Q: The target is a DUF6922 domain-containing protein from Bacteroidota.

Target sequence: MHKGSHFIRSINPHLFWDVDISRLDAFRSRRLVIERVFSLGNTDEIRRVLKFYGKEEIIHILTNLNYLDKKTLNFAATLLHVPKEKFKCTIRKQSTPPHWDY

Starting minibinder: SKREKYIKELKAMIRTLKKMLKKVKDKELRRKIRNFIELVEEVLKRIENGEVSEEDAEDVVDKSSNNLYRLKILYKRYMKSQQ

All structures and binding outcomes here are computed predictions, and none is measured in an experiment.

The first mutant combines E55F and V60A. The binder's E55 forms a salt bridge with target K70, and its V60 rests against target F75 and T78. What happens?

A: Predicted binding is weaker than for the starting design, which remains the running best, and the model cannot place the mutant reliably. Phenylalanine cannot form the salt bridge and alanine covers less surface, so either could be responsible.

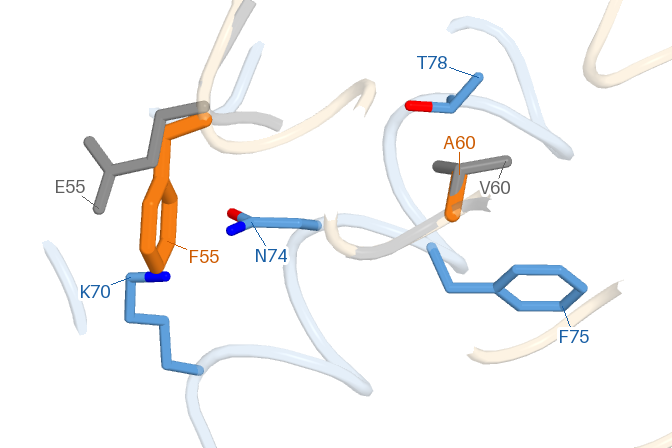
E55F and V60A laid onto the earlier pose near target K70, F75 and T78, with old side chains gray, new ones orange and target residues blue. Throughout, dashed lines are the polar contacts of just the one model drawn; only those that persist from model to model count as bonds in the text.

Q: What about E42Q with K63R? E42 touches target L79, while K63 lies against target F75 and hydrogen-bonds to the backbone of F38 and S39.

A: This mutant is less likely to bind, by the model, and its pose is uncertain. Arginine's broad charged tip may fit poorly where lysine reaches the backbone, but its effect cannot be separated from that of E42Q.

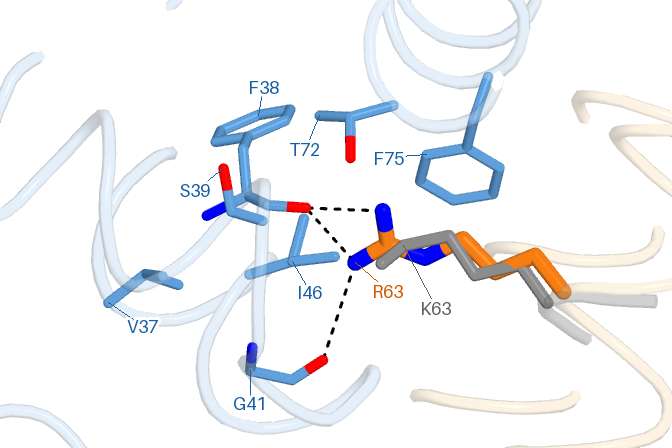
K63R near target F38, S39 and F75.

Q: Next come L39R and N67T. L39 sits among target T43, I46, F75 and L79, and N67 touches target T43.

A: The pair is predicted to destabilize the complex, leaving no dependable pose. Burying a charge in that largely nonpolar patch is a plausible cause, though the shorter threonine may also contribute.

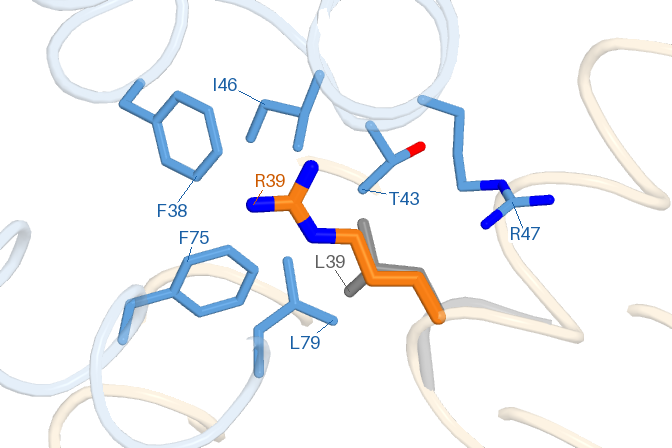
L39R laid onto the earlier pose near target T43, I46, F75 and L79.

Q: And R46I with D59N? R46 touches target T78 and hydrogen-bonds to H81. D59 has a salt bridge to target K70, contact with K71 and a hydrogen bond to N74.

A: Predicted binding weakens, and no clear arrangement emerges. Isoleucine has no side-chain hydrogen bond donor, and asparagine removes a negative charge beside the target's lysines. Either loss could matter.

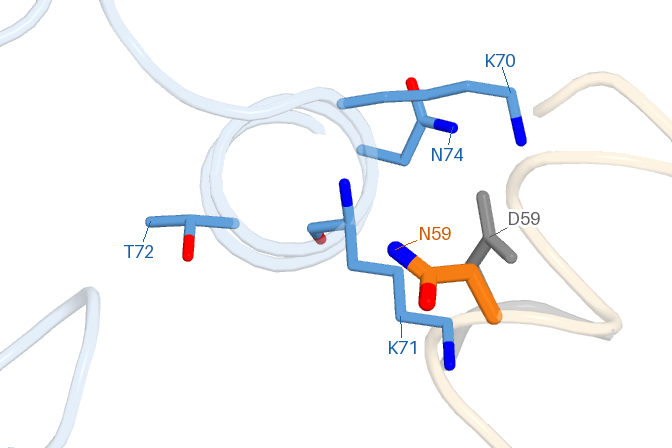
D59N laid onto the earlier pose near target K70, K71 and N74.

Q: How do R31K and V60M fare? R31 forms a salt bridge with target D44, close to the like-charged R48, and V60 meets target F75 and T78.

A: The model finds binding less likely and is unsure where the binder sits. Lysine keeps the charge but has less reach, while methionine may crowd a space that suits valine. Neither explanation is tested alone.

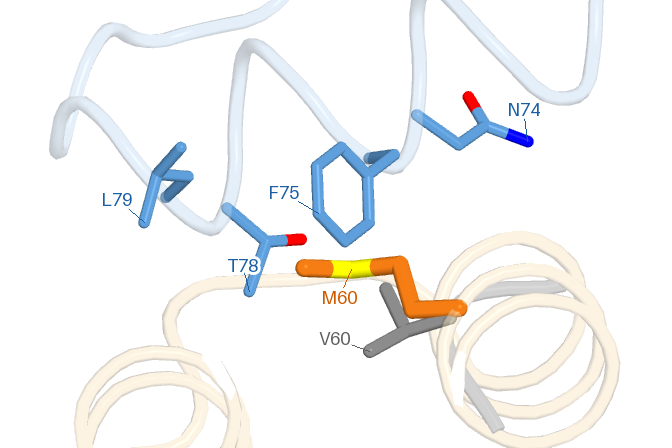
V60M laid onto the earlier pose near target F75, T78 and L79.

Q: Take E38L with K63Y. The binder's E38 forms a salt bridge with target R47, and K63 contacts target F75 and the backbone of F38 and S39.

A: Predicted binding is much stronger, and this becomes the running best. L38 lies against target R47. Y63 keeps a hydrogen bond to the target's F38 backbone and nestles against I46, T72 and F75. The binder's N35 also gains a hydrogen bond to target R47. Tyrosine plausibly fills a nonpolar recess while satisfying the backbone, though the gain belongs to the pair.

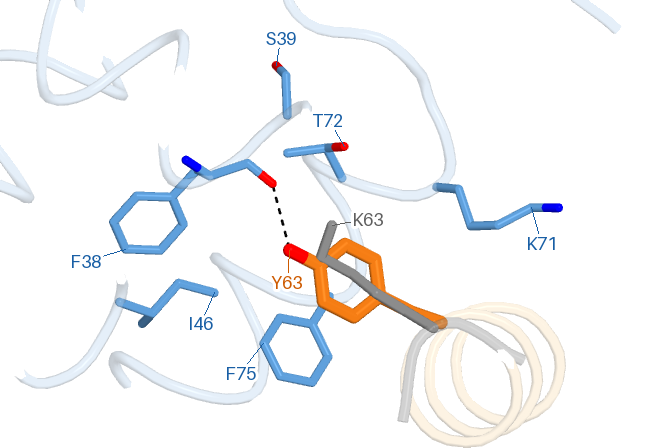
K63Y near target F38, I46, T72 and F75.

Q: What does K76E do? The binder's K76 has no lasting contact with the target.

A: Predicted binding is essentially unchanged, so the running best stands. E76 also stays clear of the target, which probably explains why reversing the charge matters little.

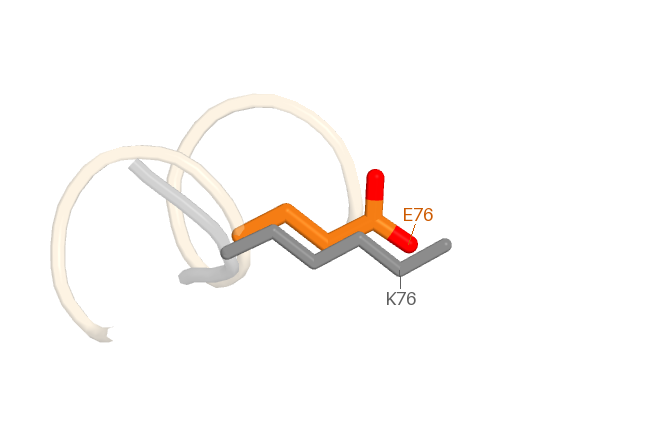
K76E, with no target residue close enough to draw.

Q: And N67P? In the running best, N67 touches target T43 and hydrogen-bonds to its backbone.

A: This is predicted to destabilize the complex severely. P67 still touches T43, but the hydrogen bond is gone, as is one from the binder's R70 to the target's G41 backbone. Proline cannot donate a hydrogen bond and probably distorts the binder's third helix.

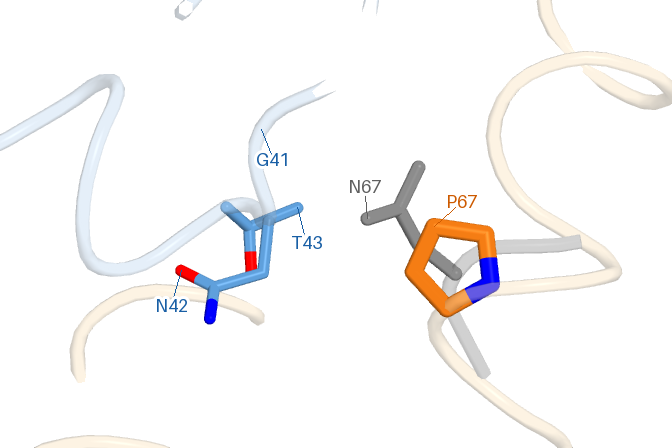
N67P near target G41, N42 and T43.

Q: Consider F36R with V60T. The binder's F36 leans on target T43, and V60 on target F75 and T78.

A: The mutant is far less likely to bind, by the model, and has no trustworthy pose. Both substitutions put polar groups into hydrophobic positions, which may disturb the interface or the binder's own fold.

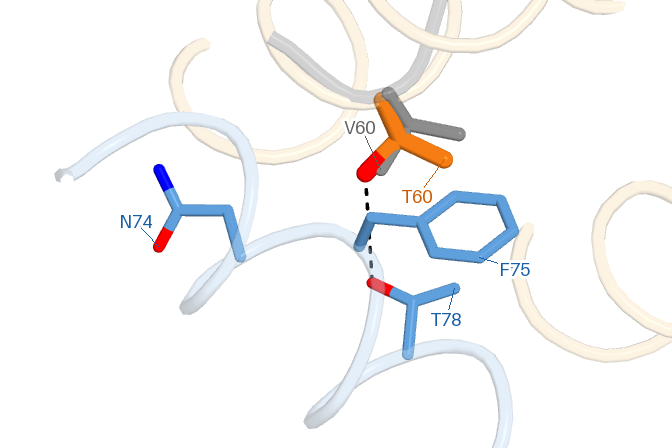
V60T near target N74, F75 and T78.

Q: What about N67Q, replacing the asparagine that hydrogen-bonds to the target's T43 backbone?

A: Predicted binding is stronger, and the running best now includes Q67. It hydrogen-bonds to the backbone of both target G41 and T43, and touches N42 and T43. The extra methylene seems to carry the amide farther along this loop, outweighing a lost contact between binder L38 and target R47.

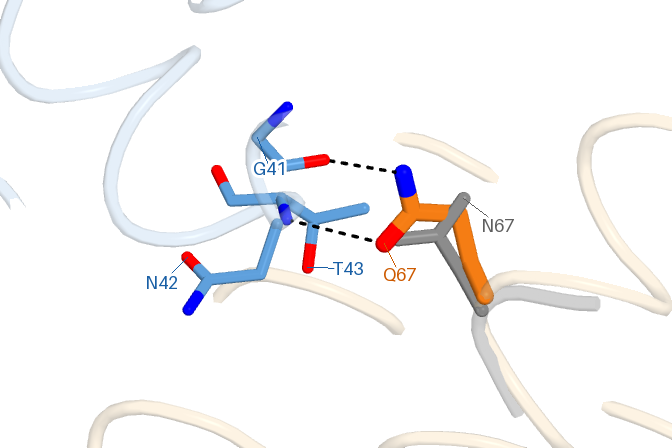
N67Q near target G41, N42 and T43.

Q: Next are R31N and D59E. R31 pairs with target D44, while D59 pairs with target K70, touches K71 and hydrogen-bonds to N74.

A: Predicted binding is much weaker. N31 loses hold of the target. E59 keeps the salt bridge but not the hydrogen bond to target N74, and the binder's D56 loses its own bond to N74. New contacts elsewhere, including a salt bridge from binder K32 to target D44, evidently do not compensate. Side-chain length may matter at both positions.

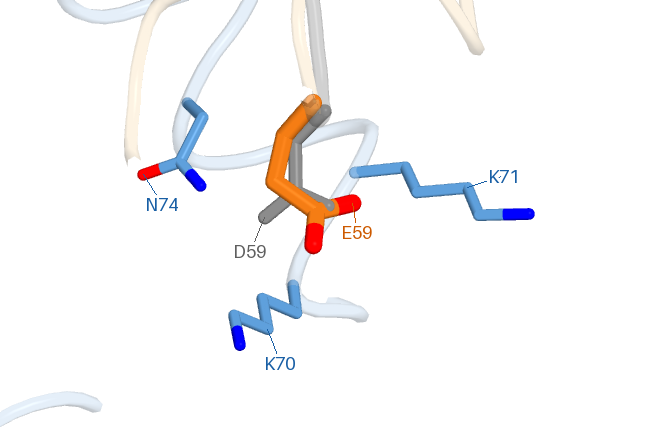
D59E near target K70, K71 and N74.

Q: What of N49K with Y75F? Neither binder residue keeps in contact with the target.

A: The model sees about the same likelihood of binding, and neither is kept. Both new side chains stay off the interface. Binder R46 gains a hydrogen bond to the target's T78 backbone, without evident benefit.

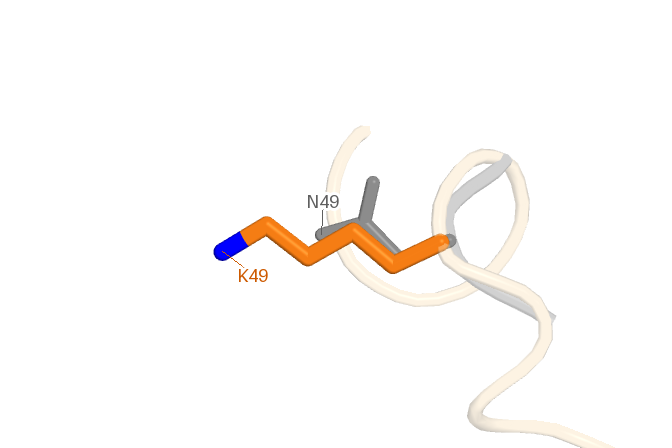
N49K from the paired mutant, with no target residue close enough to draw.

Q: And N49K alone, at that same position off the interface?

A: Predicted binding again holds level. K49 does not engage the target, which suggests that the paired mutant hides no opposing effects.

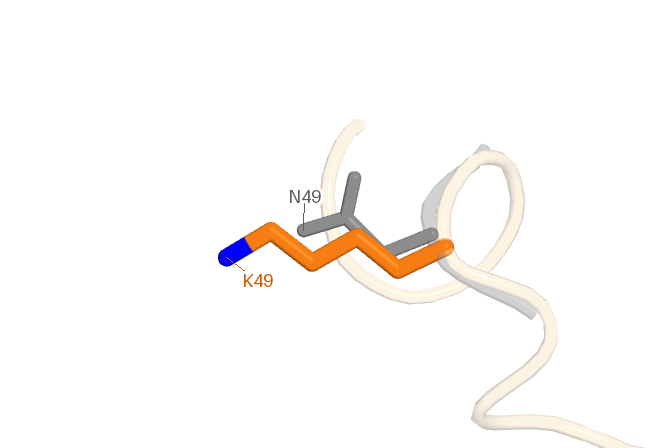
N49K alone, with no target residue close enough to draw.

Q: How about E42I with Y69R? E42 touches target L79 and hydrogen-bonds to H81, while Y69 has no regular partner on the target.

A: The pair is predicted to stabilize the complex, and both substitutions enter the running best. I42 gives up H81 but stays against L79, and R69 does not engage the target. A nonpolar neighbor may suit L79 better than a carboxylate, although an indirect effect of R69 cannot be excluded.

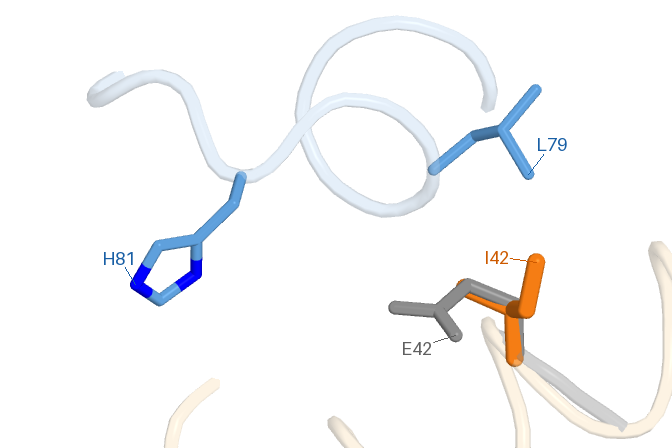
E42I near target L79 and H81.

Q: What happens with F36L and R77A? F36 touches target T43, and R77 lies off the interface.

A: Predicted binding scarcely moves, so the running best stays. L36 still touches T43 and A77 makes no lasting contact, while binder L39 loses touch with target R47. Leucine appears to be an adequate substitute for the ring.

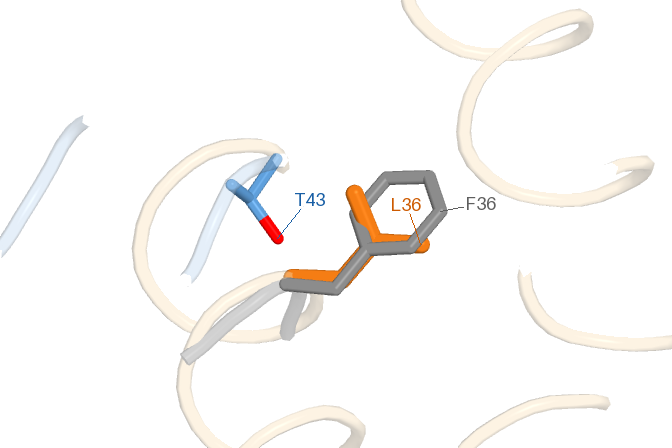
F36L near target T43.

Q: And E28V with Y75F? The binder's E28 only grazes target R48, and its Y75 is out of contact.

A: This mutant is about as likely to bind, by the model, and is not kept. Neither new residue engages the target, and binder L39 again loses target R47. The glancing contact with R48 seems dispensable.

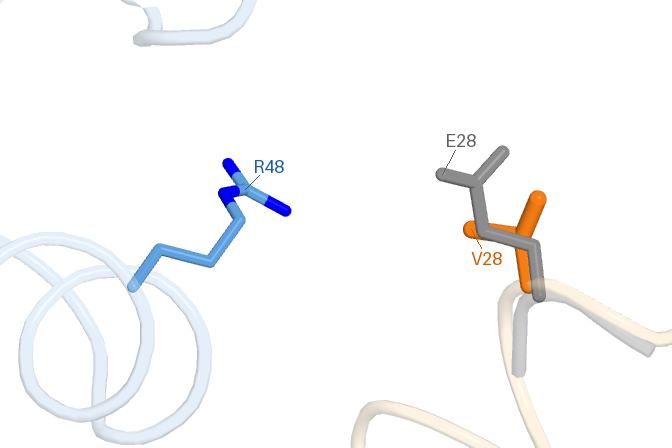
E28V near target R48.

Q: Suppose E28V is paired with F36L, changing the residues beside target R48 and T43.

A: Predicted stability is much the same, and the running best is retained. V28 stays clear, L36 touches target T43 and hydrogen-bonds to it through its own backbone, and binder N35 gains contact with target D44. These look like small adjustments with little net value.

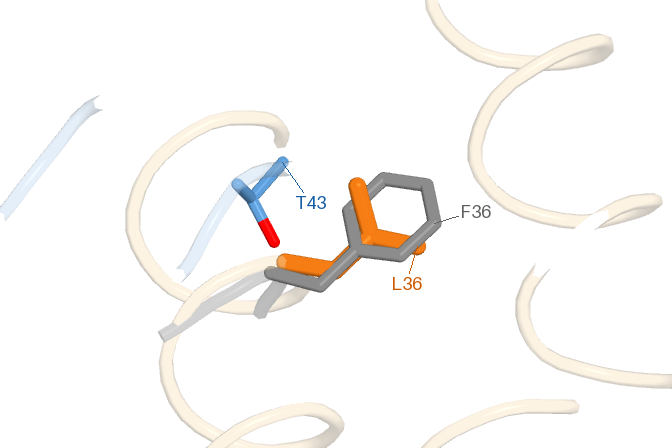
F36L near target T43.

Q: What does R77A do alone, given that R77 has no persistent target contact?

A: It leaves predicted binding about where it was and is not adopted. A77 remains off the interface. A salt bridge appears between binder K32 and target D44, apparently adding little.

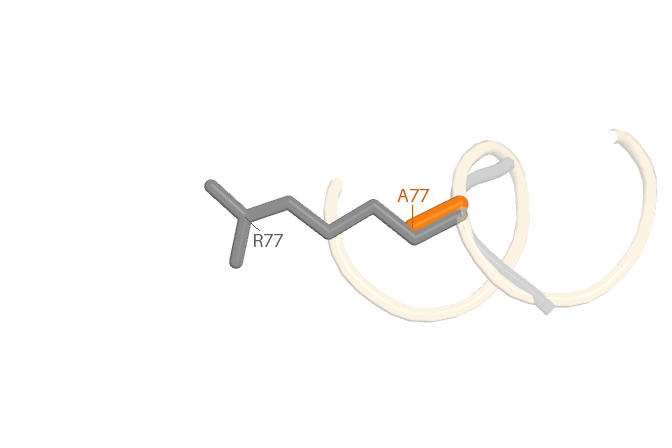
R77A, with no target residue close enough to draw.

Q: What about L39F with V43L? L39 touches target T43, I46, R47 and L79, and V43 touches target F75, T78 and L79.

A: Predicted binding is comparable, so neither is carried forward. Both larger residues keep the same partners, while binder V60 loses contact with target F75. The patch seems to accept extra hydrophobic bulk without rewarding it.

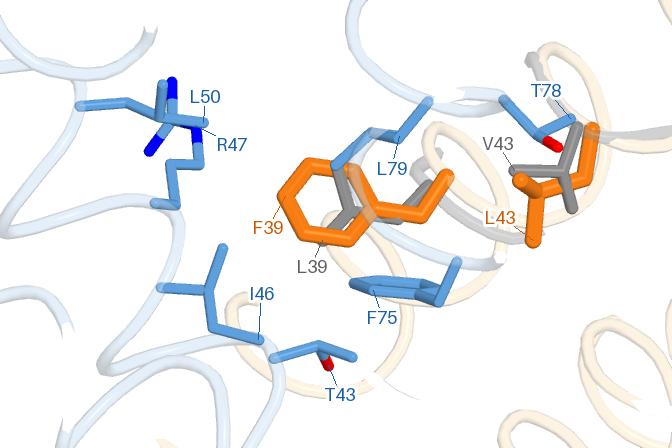
L39F and V43L near target T43, I46, R47, F75, T78 and L79.

Q: Which design is best overall?

A: The one carrying E38L, E42I, K63Y, N67Q and Y69R. Its predicted binding is much stronger than the starting design's, and the model is confident of its interface.

Final sequence: SKREKYIKELKAMIRTLKKMLKKVKDKELRRKIRNFILLVEIVLKRIENGEVSEEDAEDVVDYSSNQLRRLKILYKRYMKSQQ

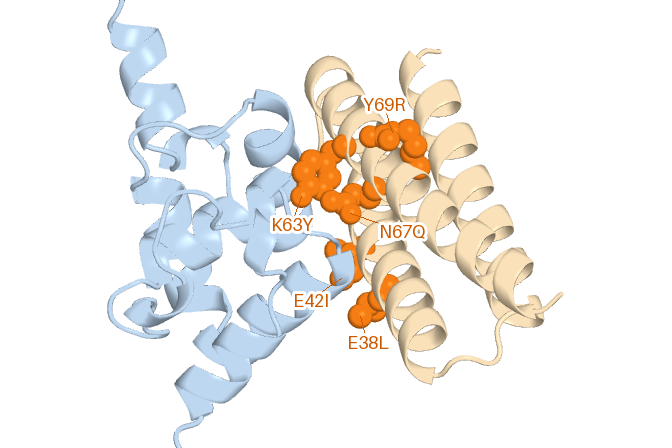
The final complex, with the target pale blue, the binder pale orange and side chains that differ from the start as orange spheres.

Q: What does this target want from a binder?

A: The predictions favor a hydrophobic center, with binder positions 39, 42, 43 and 60 covering the patch around target I46, F75, T78 and L79. Phenylalanine or leucine serves at 36, beside target T43. Tyrosine at 63 supplies both a ring and a hydrogen bond to the target backbone, although its predicted gain is shared with leucine at 38. The clearest single improvement is glutamine at 67, reaching the backbone of target G41 and T43.

Around that center, the favored design has complementary polar groups. Binder R31 faces target D44, N35 meets target D44 and R47, and R46 meets target H81. The binder's acidic E55, D56, D59 and D62 face target K70, K71 and K84, with D56 and D59 also bonding to N74.

The predictions argue against proline at 67. Less firmly, because the evidence comes from paired substitutions, they argue against arginine at 36 or 39, and against replacing V60, R31 or D59, even with similar residues. The changes tried at 28, 49, 75, 76 and 77 offer no clear predicted gain.